# Nanobody mutations at the interface with a CARD domain-containing protein

Target, a CARD domain-containing protein from Amniota: IDARDKQVLRSLRLELGAELLVEGLIIQYLYQEEILTENHVEVIKSQVTNHRKTMMFLDILPTRGPKAFDTFLDSLQAFPWIKEKLEKKRKETVPEDPAGDEEAYDL

Starting nanobody, numbered sequentially along the chain: QVQLQESGGGLVQAGGSLRLSCAASGSISIIYAMGWYRQAPGKEREFVATILLTGSIHYADSVKGRFTISRDNAKNTVYLQMNSLKPEDTAVYYCAVLVELYDSPGSSYFYWGQGTQVTVSS

Structure prediction before any mutation:
């Protein structure tokens, strides 16, 4: 996912860890939509607590391509307040400007 | 599996109050969340309120200050006290629960009630 969406997930990580339950509907939907692989689902389910399952999911999700964030939002029908916070935070987060990395470009 | 019994809907004048109830029953090990959603004709279903097992409560902005959600864990029942009702609150109200079942520990499932009509006349 892009840098803005990564920052959104980082900024809400504690709240997501406290209130989000990913086993069941969320991880199965993301598997169906080909965001998560079977191995990802198995690794998440192997965590011993709901908190650790959510933390593992949040570590994997940013690596899963450009559709991952929006697909995650679509999986949140049981957590609509979380969906709203993610969407609001996304709007409030300024996209990183590629021009701001001009020195990195010279490398 | 899981059944949700909703009650308390009806017709009320603008400015009035109603109290919705929803009791959950079935093969439930844990109820993580109980909440209310609503759908007006021609509109998408929208979130109204939820109360978590932890006691955390969340409301949609459109109902904040007018609606109060509460939960009786001994009865597996959620309530929605709706005050200062407006014609815009007219909708079918759905109870929904996020649960763990006895035969599937560690997994969560989301169940919907059948809905109850709330009509607010001007």
């Amino acid at each position: 996912i892009d840098a803005r969406d990564k920052q959104v997930l980082r900024s809400l990580r504690l709240e997501l860890g406290a209130e989000l339950l990913v086993e069941g509907l969320i991880i199965q939907y993301l598997y169906q939509e080909e965001i998560l692989t079977e191995n990802h689902v198995e690794v998440i389910k192997s965590q011993v607590t709901n908190h650790r399952k959510t933390m593992m999911f949040l570590d994997i999700l940013p690596t899963r391509g450009p559709k991952a964030f929006d697909t995650f939002l679509d999986s949140l029908q049981a957590f609509p307040w979380i969906k709203e916070k993610l969407e609001k935070k996304r709007k409030e987060t300024v996209p990183e400007d590629p021009a701001g990395d001009e020195e990195a470009y010279d490398l | 599996q899981v059944q949700l019994q909703e009650s308390g809907g009806g017709l009320v004048q603008a400015g009035g109050s109603l109290r919705l109830s929803c009791a959950a029953s079935g093969s439930i090990s844990i109820i993580y969340a109980m909440g209310w959603y609503r759908q007006a004709p021609g509109k998408e279903r929208e979130f109204v309120a939820t109360i978590l097992l932890t006691g955390s409560i969340h409301y949609a902005d459109s109902v904040k200050g007018r609606f109060t959600i509460s939960r009786d864990n001994a009865k597996n029942t959620v309530y929605l006290q709706m005050n200062s009702l407006k014609p815009e609150d007219t909708a079918v109200y759905y109870c929904a629960v996020l649960v763990e079942l006895y035969d599937s520990p560690g997994s969560s499932y989301f169940y919907w009630g059948q809905g109850t009509q709330v009509t607010v006349s001007s």

All structures and binding effects described here are computed predictions that would have to be checked by experiment.

## Trial 1: p.Tyr32Val and p.His58Met

With p.Tyr32Val in CDR1 and p.His58Met in CDR2, the nanobody ranks far worse than the starting design, which remains the template (the best design so far). In the template, binder Tyr32 rests against target Leu21, while binder His58 lies against target Trp81 and hydrogen-bonds to it and to Glu19. The variant cannot be placed reliably on the target. Loss of the rings and their polar groups is a plausible cause, but the mutations are not separated.

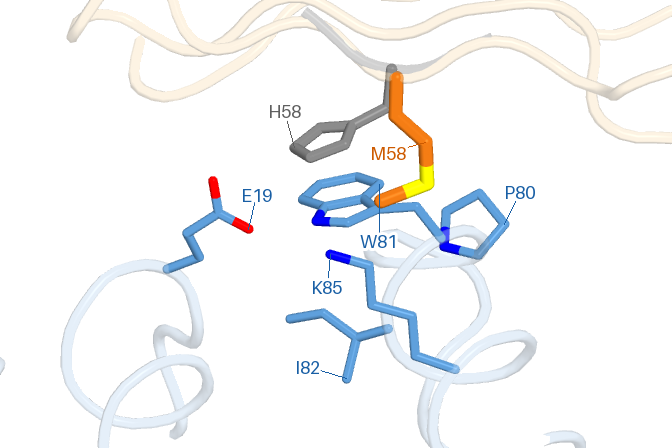
The p.His58Met mutation, overlaid on the template's pose, with the old side chain in gray, the new one in orange and target Glu19, Pro80, Trp81, Ile82 and Lys85 in blue. Dashes in these pictures mark polar contacts in a single prediction; the text counts only contacts that most of the models share.

## Trial 2: p.Leu52Ile and p.Ser108Ala

Combining p.Leu52Ile in CDR2 with p.Ser108Ala in CDR3 lowers predicted affinity, and neither is kept. Binder Ile52 still meets target Glu19 and Trp81. Binder Ser108 forms hydrogen bonds to the backbone of target Glu23, including through its own backbone, whereas alanine only grazes that loop. Hydrogen bonds from binder Ser56 to target Glu19 and from binder Ser107 to target Glu23 also disappear, suggesting a looser fit of both CDRs.

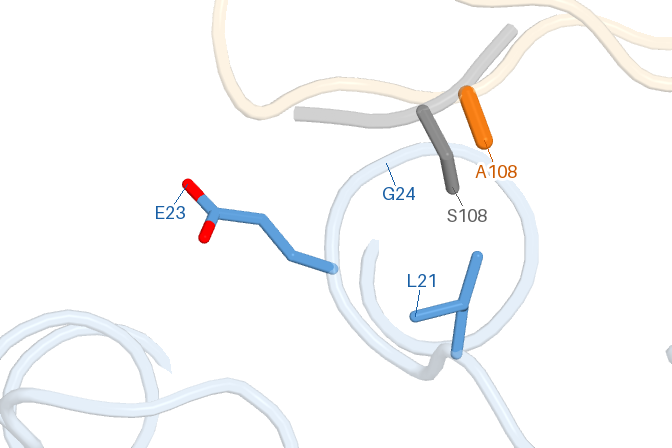
The p.Ser108Ala mutation beside target Leu21, Glu23 and Gly24.

## Trial 3: p.His58Val and p.Gly106Ser

The variant carrying p.His58Val in CDR2 and p.Gly106Ser in CDR3 comes out far behind in the prediction and is dropped. No dependable binding orientation emerges. Binder Gly106 only skims target Glu23, Asn50 and Lys53 in the template, so the likelier cause is that valine cannot reproduce the histidine's hydrogen bonds to target Glu19 and Trp81.

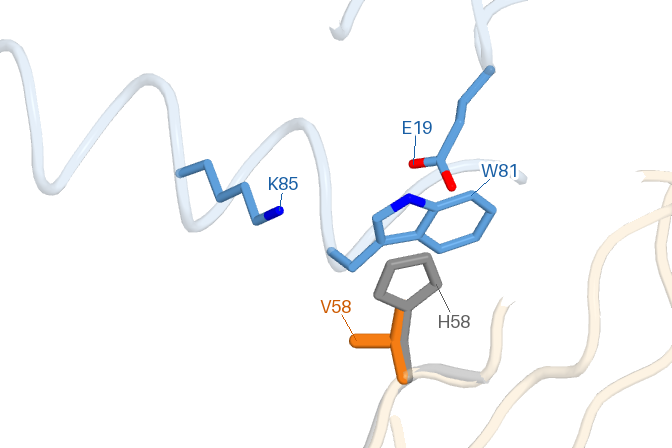
The p.His58Val mutation, overlaid on the template's pose, with target Glu19, Trp81 and Lys85.

## Trial 4: p.Phe110Gln

The CDR3 mutation p.Phe110Gln ranks about level with the template, which is retained. Binder Phe110 contacts target Gln77 and Ala78, and glutamine keeps only Ala78. Meanwhile, binder framework residue Phe47 gains contact with target Trp81. An aromatic ring at position 110 therefore appears dispensable in this setting.

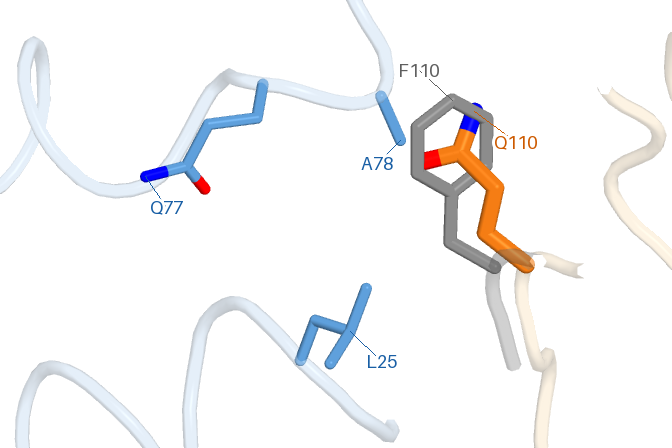
The p.Phe110Gln mutation near target Leu25, Gln77 and Ala78.

## Trial 5: p.Ala33Ser

Predicted affinity is higher with p.Ala33Ser in CDR1, and this variant becomes the template. Neither alanine nor serine makes a persistent contact with the target, so the contacts do not explain the gain. The added hydroxyl might help to shape the binder's own loops, although this is conjecture.

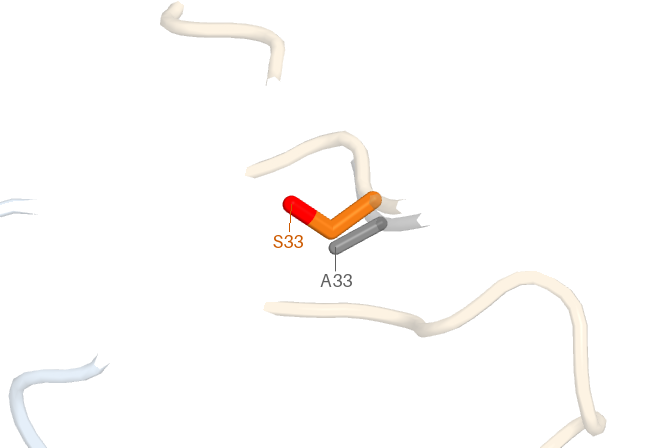
The p.Ala33Ser mutation, with no target residue close enough to be drawn.

## Trial 6: p.Leu52Ile

Introduced alone, p.Leu52Ile in CDR2 is predicted to diminish binding and is not kept. Isoleucine touches target Glu19 and Trp81 as leucine does. However, binder Ser56 loses its hydrogen bond to target Glu19, and binder Ser108 loses its backbone pairing with target Glu23. A new contact between binder Phe110 and target Leu25 does not compensate. Isoleucine branches closer to the backbone than leucine, which may suit this surface less well.

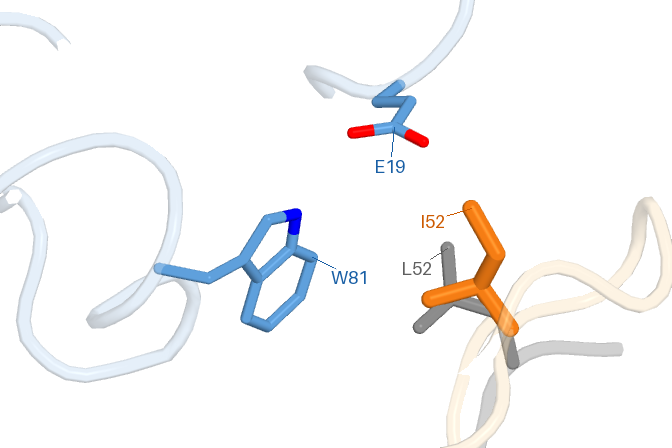
The p.Leu52Ile mutation with target Glu19 and Trp81.

## Trial 7: p.Tyr102Glu

With p.Tyr102Glu in CDR3, predicted affinity is essentially unchanged and the template stands. Neither residue engages the target consistently, which probably explains why an aromatic side chain can be exchanged for an acidic one with so little effect.

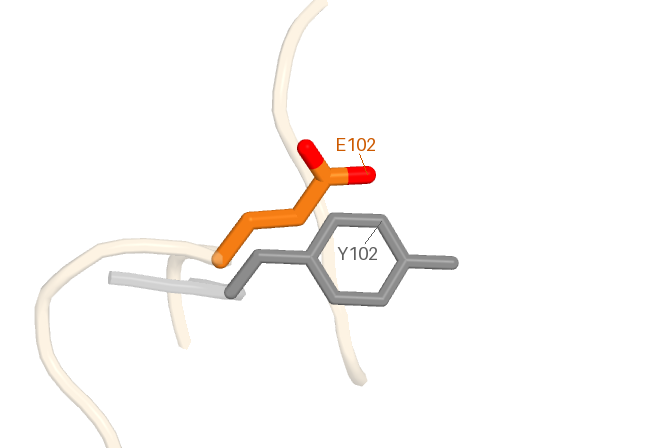
The p.Tyr102Glu mutation, with no target residue near enough to be shown.

## Trial 8: p.Thr50Tyr and p.Leu52Ile

Together, the CDR2 mutations p.Thr50Tyr and p.Leu52Ile rank far lower and are discarded. Binder Thr50 sits against target Trp81, and tyrosine reaches target Pro80 as well. Binder Ile52 keeps leucine's partners, and binder Phe47 gains target Trp81. Yet the hydrogen bonds lost in trial 6 are lost again, along with that between binder Ser107 and target Glu23. Because the drop exceeds that of p.Leu52Ile alone, the bulky tyrosine probably adds a penalty, perhaps by shifting the binder.

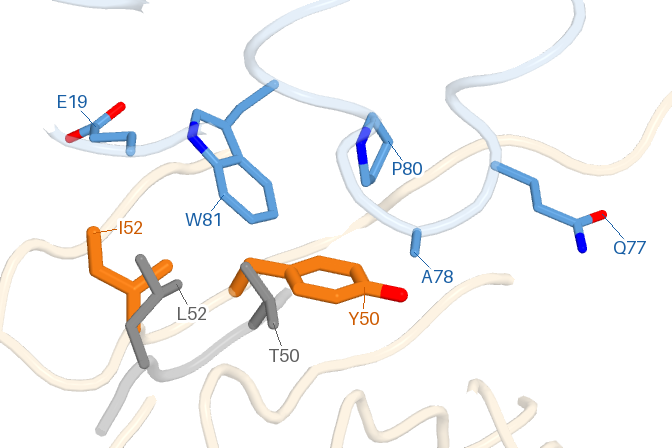
The p.Leu52Ile and p.Thr50Tyr mutations with target Glu19, Gln77, Ala78, Pro80 and Trp81.

## Trial 9: p.Leu52Ile and p.Gly106Lys

Pairing p.Leu52Ile with p.Gly106Lys in CDR3 gives a design that ranks worse, leaving the template in place. Binder Gly106 lightly brushes target Glu23 and Lys53, and lysine merely brushes Glu23 despite their opposite charges. The other contact changes match trial 6, with the additional loss of binder Ser107's hydrogen bond to target Glu23. The isoleucine could account for the decline by itself.

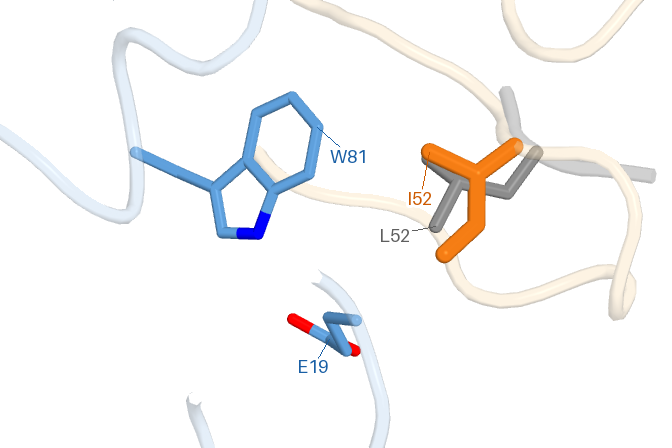
The p.Leu52Ile mutation next to target Glu19 and Trp81.

## Trial 10: p.Ile57Pro and p.Ser108Trp

The combination of p.Ile57Pro in CDR2 and p.Ser108Trp in CDR3 is predicted to boost binding, and both join p.Ala33Ser in the template. Binder Trp108 retains serine's backbone pairing with target Glu23, extends it to Leu25 and lies against Leu21. Binder Tyr32 gains a hydrogen bond to the backbone of target Glu19, while binder Ser56 loses its bond to that residue. Covering a hydrophobic leucine with the large indole ring plausibly helps. Position 57 has no lasting target contact before or after, but proline could contribute by stiffening CDR2.

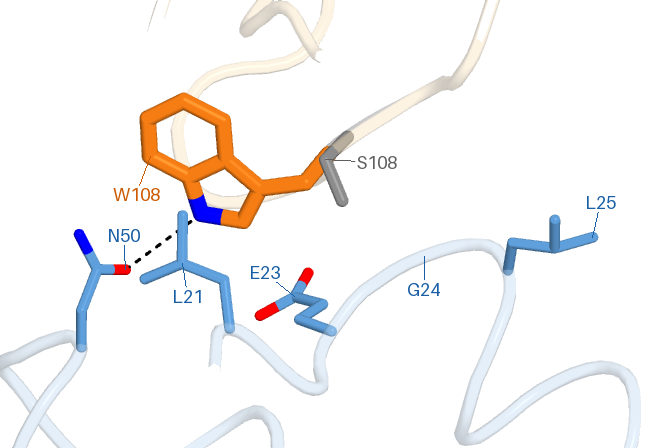
The p.Ser108Trp mutation among target Leu21, Glu23, Gly24, Leu25 and Asn50.

## Trial 11: p.Tyr32Lys and p.Trp108Tyr

With p.Tyr32Lys in CDR1 and p.Trp108Tyr in CDR3, the design ranks lower than the new template and is set aside. Binder Lys32 still meets target Leu21 but loses tyrosine's contact and hydrogen bond with target Glu19, from which binder Leu52 also parts. Binder Tyr108 preserves tryptophan's contacts and adds a hydrogen bond to target Asn50, and binder Tyr109 reaches target Gly24. The losses thus point toward position 32, without isolating it.

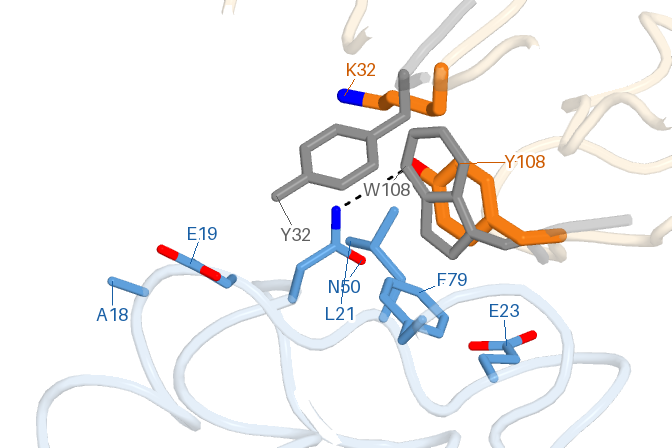
The p.Trp108Tyr and p.Tyr32Lys mutations with target Ala18, Glu19, Leu21, Glu23, Asn50 and Phe79.

## Trial 12: p.Tyr32Phe and p.His58Asn

Predicted affinity with p.Tyr32Phe and p.His58Asn is far lower, so the template is unchanged. Lacking the hydroxyl, binder Phe32 keeps target Leu21 but loses the hydrogen bond and contact with Glu19. Binder Asn58 touches target Trp81 without histidine's hydrogen bond, and binder Leu52 again leaves target Glu19. Precisely placed polar groups seem to matter around these helical target residues.

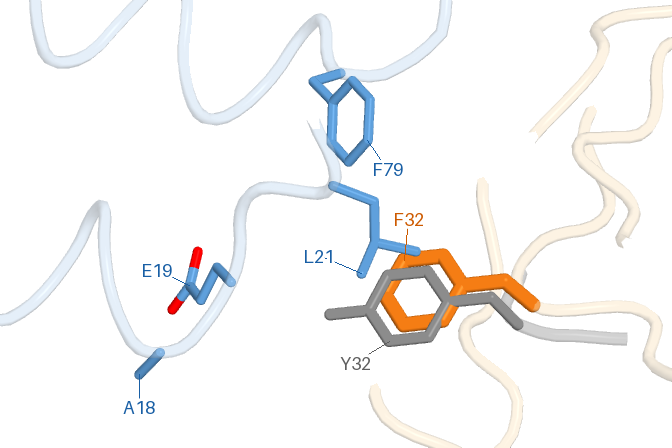
The p.Tyr32Phe mutation near target Ala18, Glu19, Leu21 and Phe79.

## Trial 13: p.Gly106Asn and p.Trp108Leu

The CDR3 mutations p.Gly106Asn and p.Trp108Leu come out far behind in the prediction and are not retained. Binder residue 106 stays peripheral. Binder Leu108 still contacts target Leu21, but its backbone no longer pairs with Glu23 and Leu25. Hydrogen bonds from binder Tyr32 to target Glu19 and from binder Ser107 to target Glu23 vanish too. Hydrophobicity alone at position 108 may be insufficient to hold the loop in register.

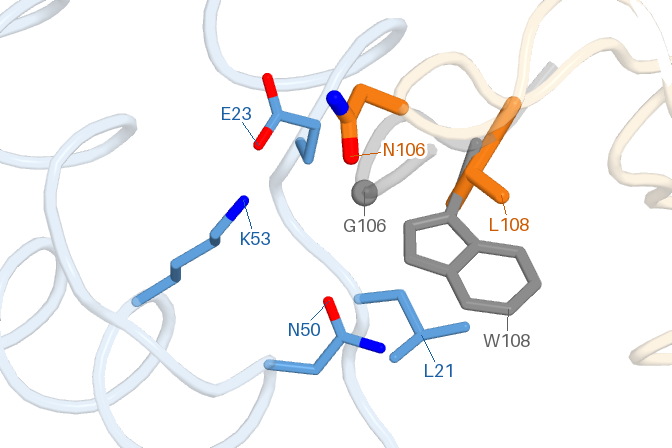
The p.Trp108Leu and p.Gly106Asn mutations with target Leu21, Glu23, Asn50 and Lys53.

## Trial 14: p.Leu52Ile

On the template that now carries Pro57 and Trp108, p.Leu52Ile ranks worse and is rejected. Binder residue 52 contacts target Glu19 and Trp81 either way, and the contacts offer no explanation. The hydrogen bonds lost in trial 6 are therefore unlikely to be the whole cause, and a preference for leucine's shape is a reasonable inference.

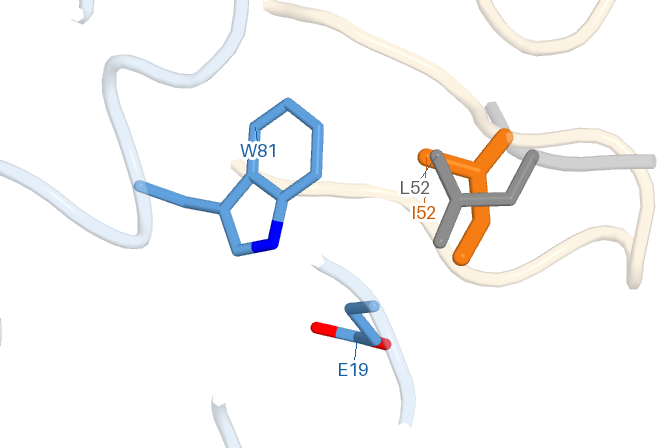
The p.Leu52Ile mutation alongside target Glu19 and Trp81.

## Trial 15: p.Ser107Tyr

The CDR3 mutation p.Ser107Tyr comes out about even in the prediction and is not carried forward. Serine's hydrogen bond to target Glu23 gives way to tyrosine lying across target Glu23, Gly24 and Gln28, while binder Trp108 loses its backbone bond to target Leu25. The broader contact may roughly offset the lost bonds.

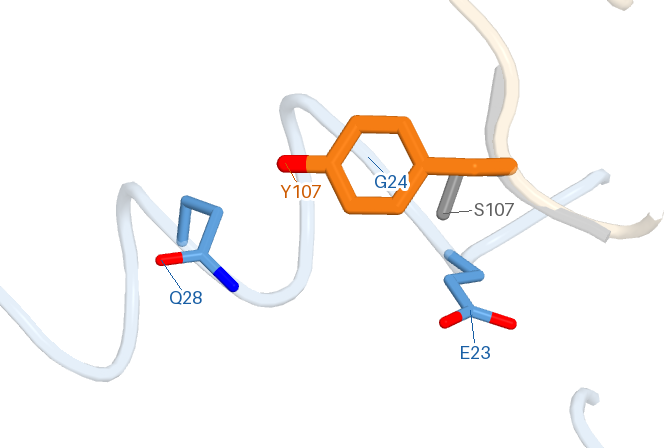
The p.Ser107Tyr mutation with target Glu23, Gly24 and Gln28.

## Trial 16: p.Tyr32Leu and p.Trp108Leu

Introducing p.Tyr32Leu with p.Trp108Leu is predicted to diminish binding greatly, and the template stays. Binder Leu32 loses target Glu19 and scarcely reaches Leu21. Binder Leu108 keeps target Leu21 but, as in trial 13, forfeits the backbone pairing. Binder Leu52 also loses target Glu19, and binder Ser107 its hydrogen bond to target Glu23. Leucines appear to be poor substitutes for the rings around target Leu21.

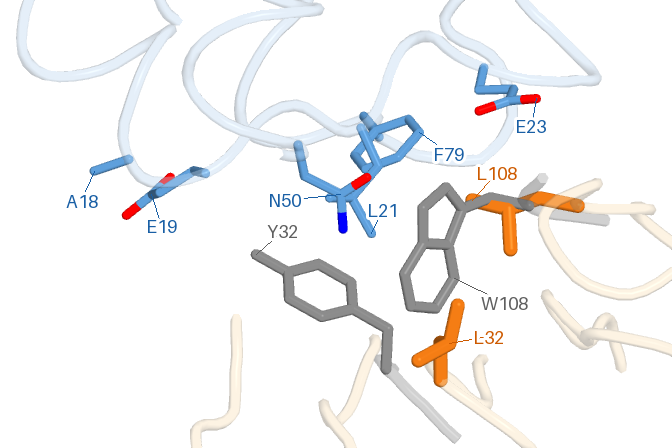
The p.Trp108Leu and p.Tyr32Leu mutations with target Ala18, Glu19, Leu21, Glu23, Asn50 and Phe79.

## Trial 17: p.Gly106Ser

By itself, p.Gly106Ser in CDR3 ranks about the same as the template and is not adopted. Like glycine, serine makes only glancing contact with target Glu23, Asn50 and Lys53. This tolerance supports p.His58Val as the main liability in trial 3, although the template has since changed.

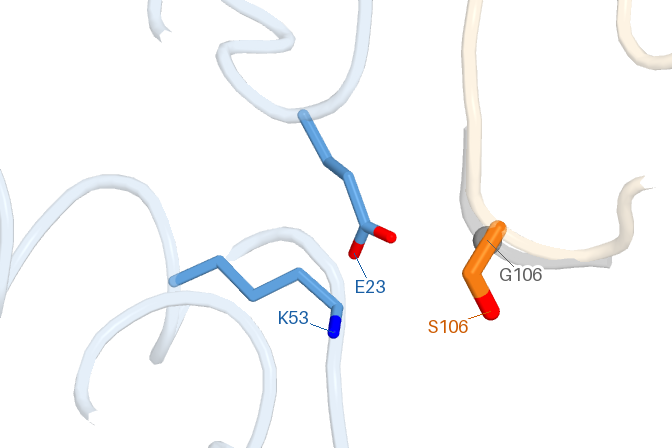
The p.Gly106Ser mutation near target Glu23 and Lys53.

## Trial 18: p.Tyr32Phe and p.Phe110Tyr

With p.Tyr32Phe in CDR1 and p.Phe110Tyr in CDR3, predicted affinity is lower and neither is kept. Binder Phe32 contacts target Leu21 and Phe79 but loses Glu19, and binder Tyr110 holds target Ala78 but not Gln77. Binder Tyr37 and Ser107 lose hydrogen bonds to target Gln77 and Glu23, respectively, and binder Leu98 leaves target Ala78. New interactions of binder Phe47 with target Trp81, and of binder Ser56 and His58 with target Glu19, apparently fail to compensate.

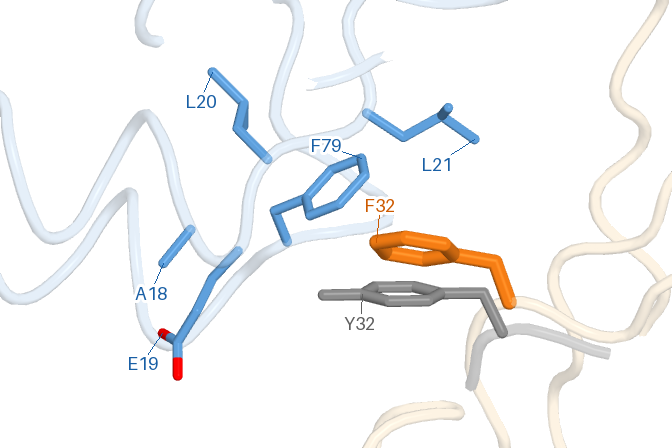
The p.Tyr32Phe mutation with target Ala18, Glu19, Leu20, Leu21 and Phe79.

## Trial 19: p.Ser56Thr and p.Ser107Gly

The variant with p.Ser56Thr in CDR2 and p.Ser107Gly in CDR3 comes out ahead in the prediction and becomes the template. Binder residue 56 only grazes target Glu19 before and after. Binder Gly107 gives up serine's hydrogen bond and just skims target Glu23 and Gly24, while binder Tyr109 settles against Gly24. Glycine's flexibility may ease the fit of CDR3, but neither mutation can be credited separately.

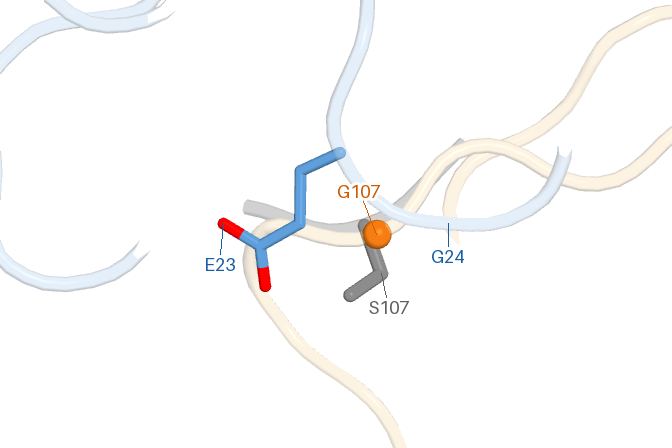
The p.Ser107Gly mutation beside target Glu23 and Gly24.

## Final design and target preferences

The best design carries p.Ala33Ser, p.Ser56Thr, p.Ile57Pro, p.Ser107Gly and p.Ser108Trp. It ranks far better than the starting nanobody, and its interface is predicted with confidence.

Final sequence: QVQLQESGGGLVQAGGSLRLSCAASGSISIIYSMGWYRQAPGKEREFVATILLTGTPHYADSVKGRFTISRDNAKNTVYLQMNSLKPEDTAVYYCAVLVELYDSPGGWYFYWGQGTQVTVSS

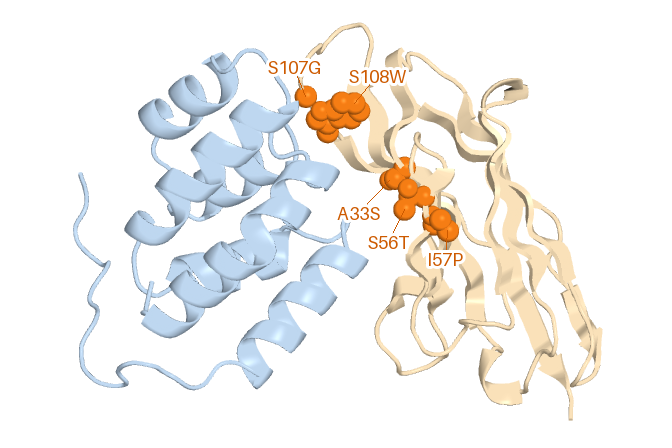
The final complex, with the target in pale blue, the binder in pale orange and side chains that differ from the start as orange spheres.

Around target Leu21, the predictions favor aromatic residues at binder positions 32 and 108. Tyrosine suits position 32, where it also hydrogen-bonds to the backbone of target Glu19. Tryptophan at 108 supports backbone pairing with target Glu23 and Leu25, which tyrosine preserves and leucine does not. Beside it, binder Tyr109 contacts target Gly24 and hydrogen-bonds to Gln28.

Around target Glu19 and Trp81, the favored binder residues are a hydrogen-bonding histidine at 58, leucine at 52 and probably a compact side chain such as threonine at 50. Binder Tyr37, Phe47, Leu98 and Phe110 cover the target from Gln77 to Pro80 with largely hydrophobic side chains, although of these only position 110 is varied. Binder positions 102, 106, 107 and 110 each tolerate some change.

The predictions argue against isoleucine at 52 and, on the evidence of paired mutations, against tyrosine at 50, leucine at 108 and replacement of binder Tyr32 or His58.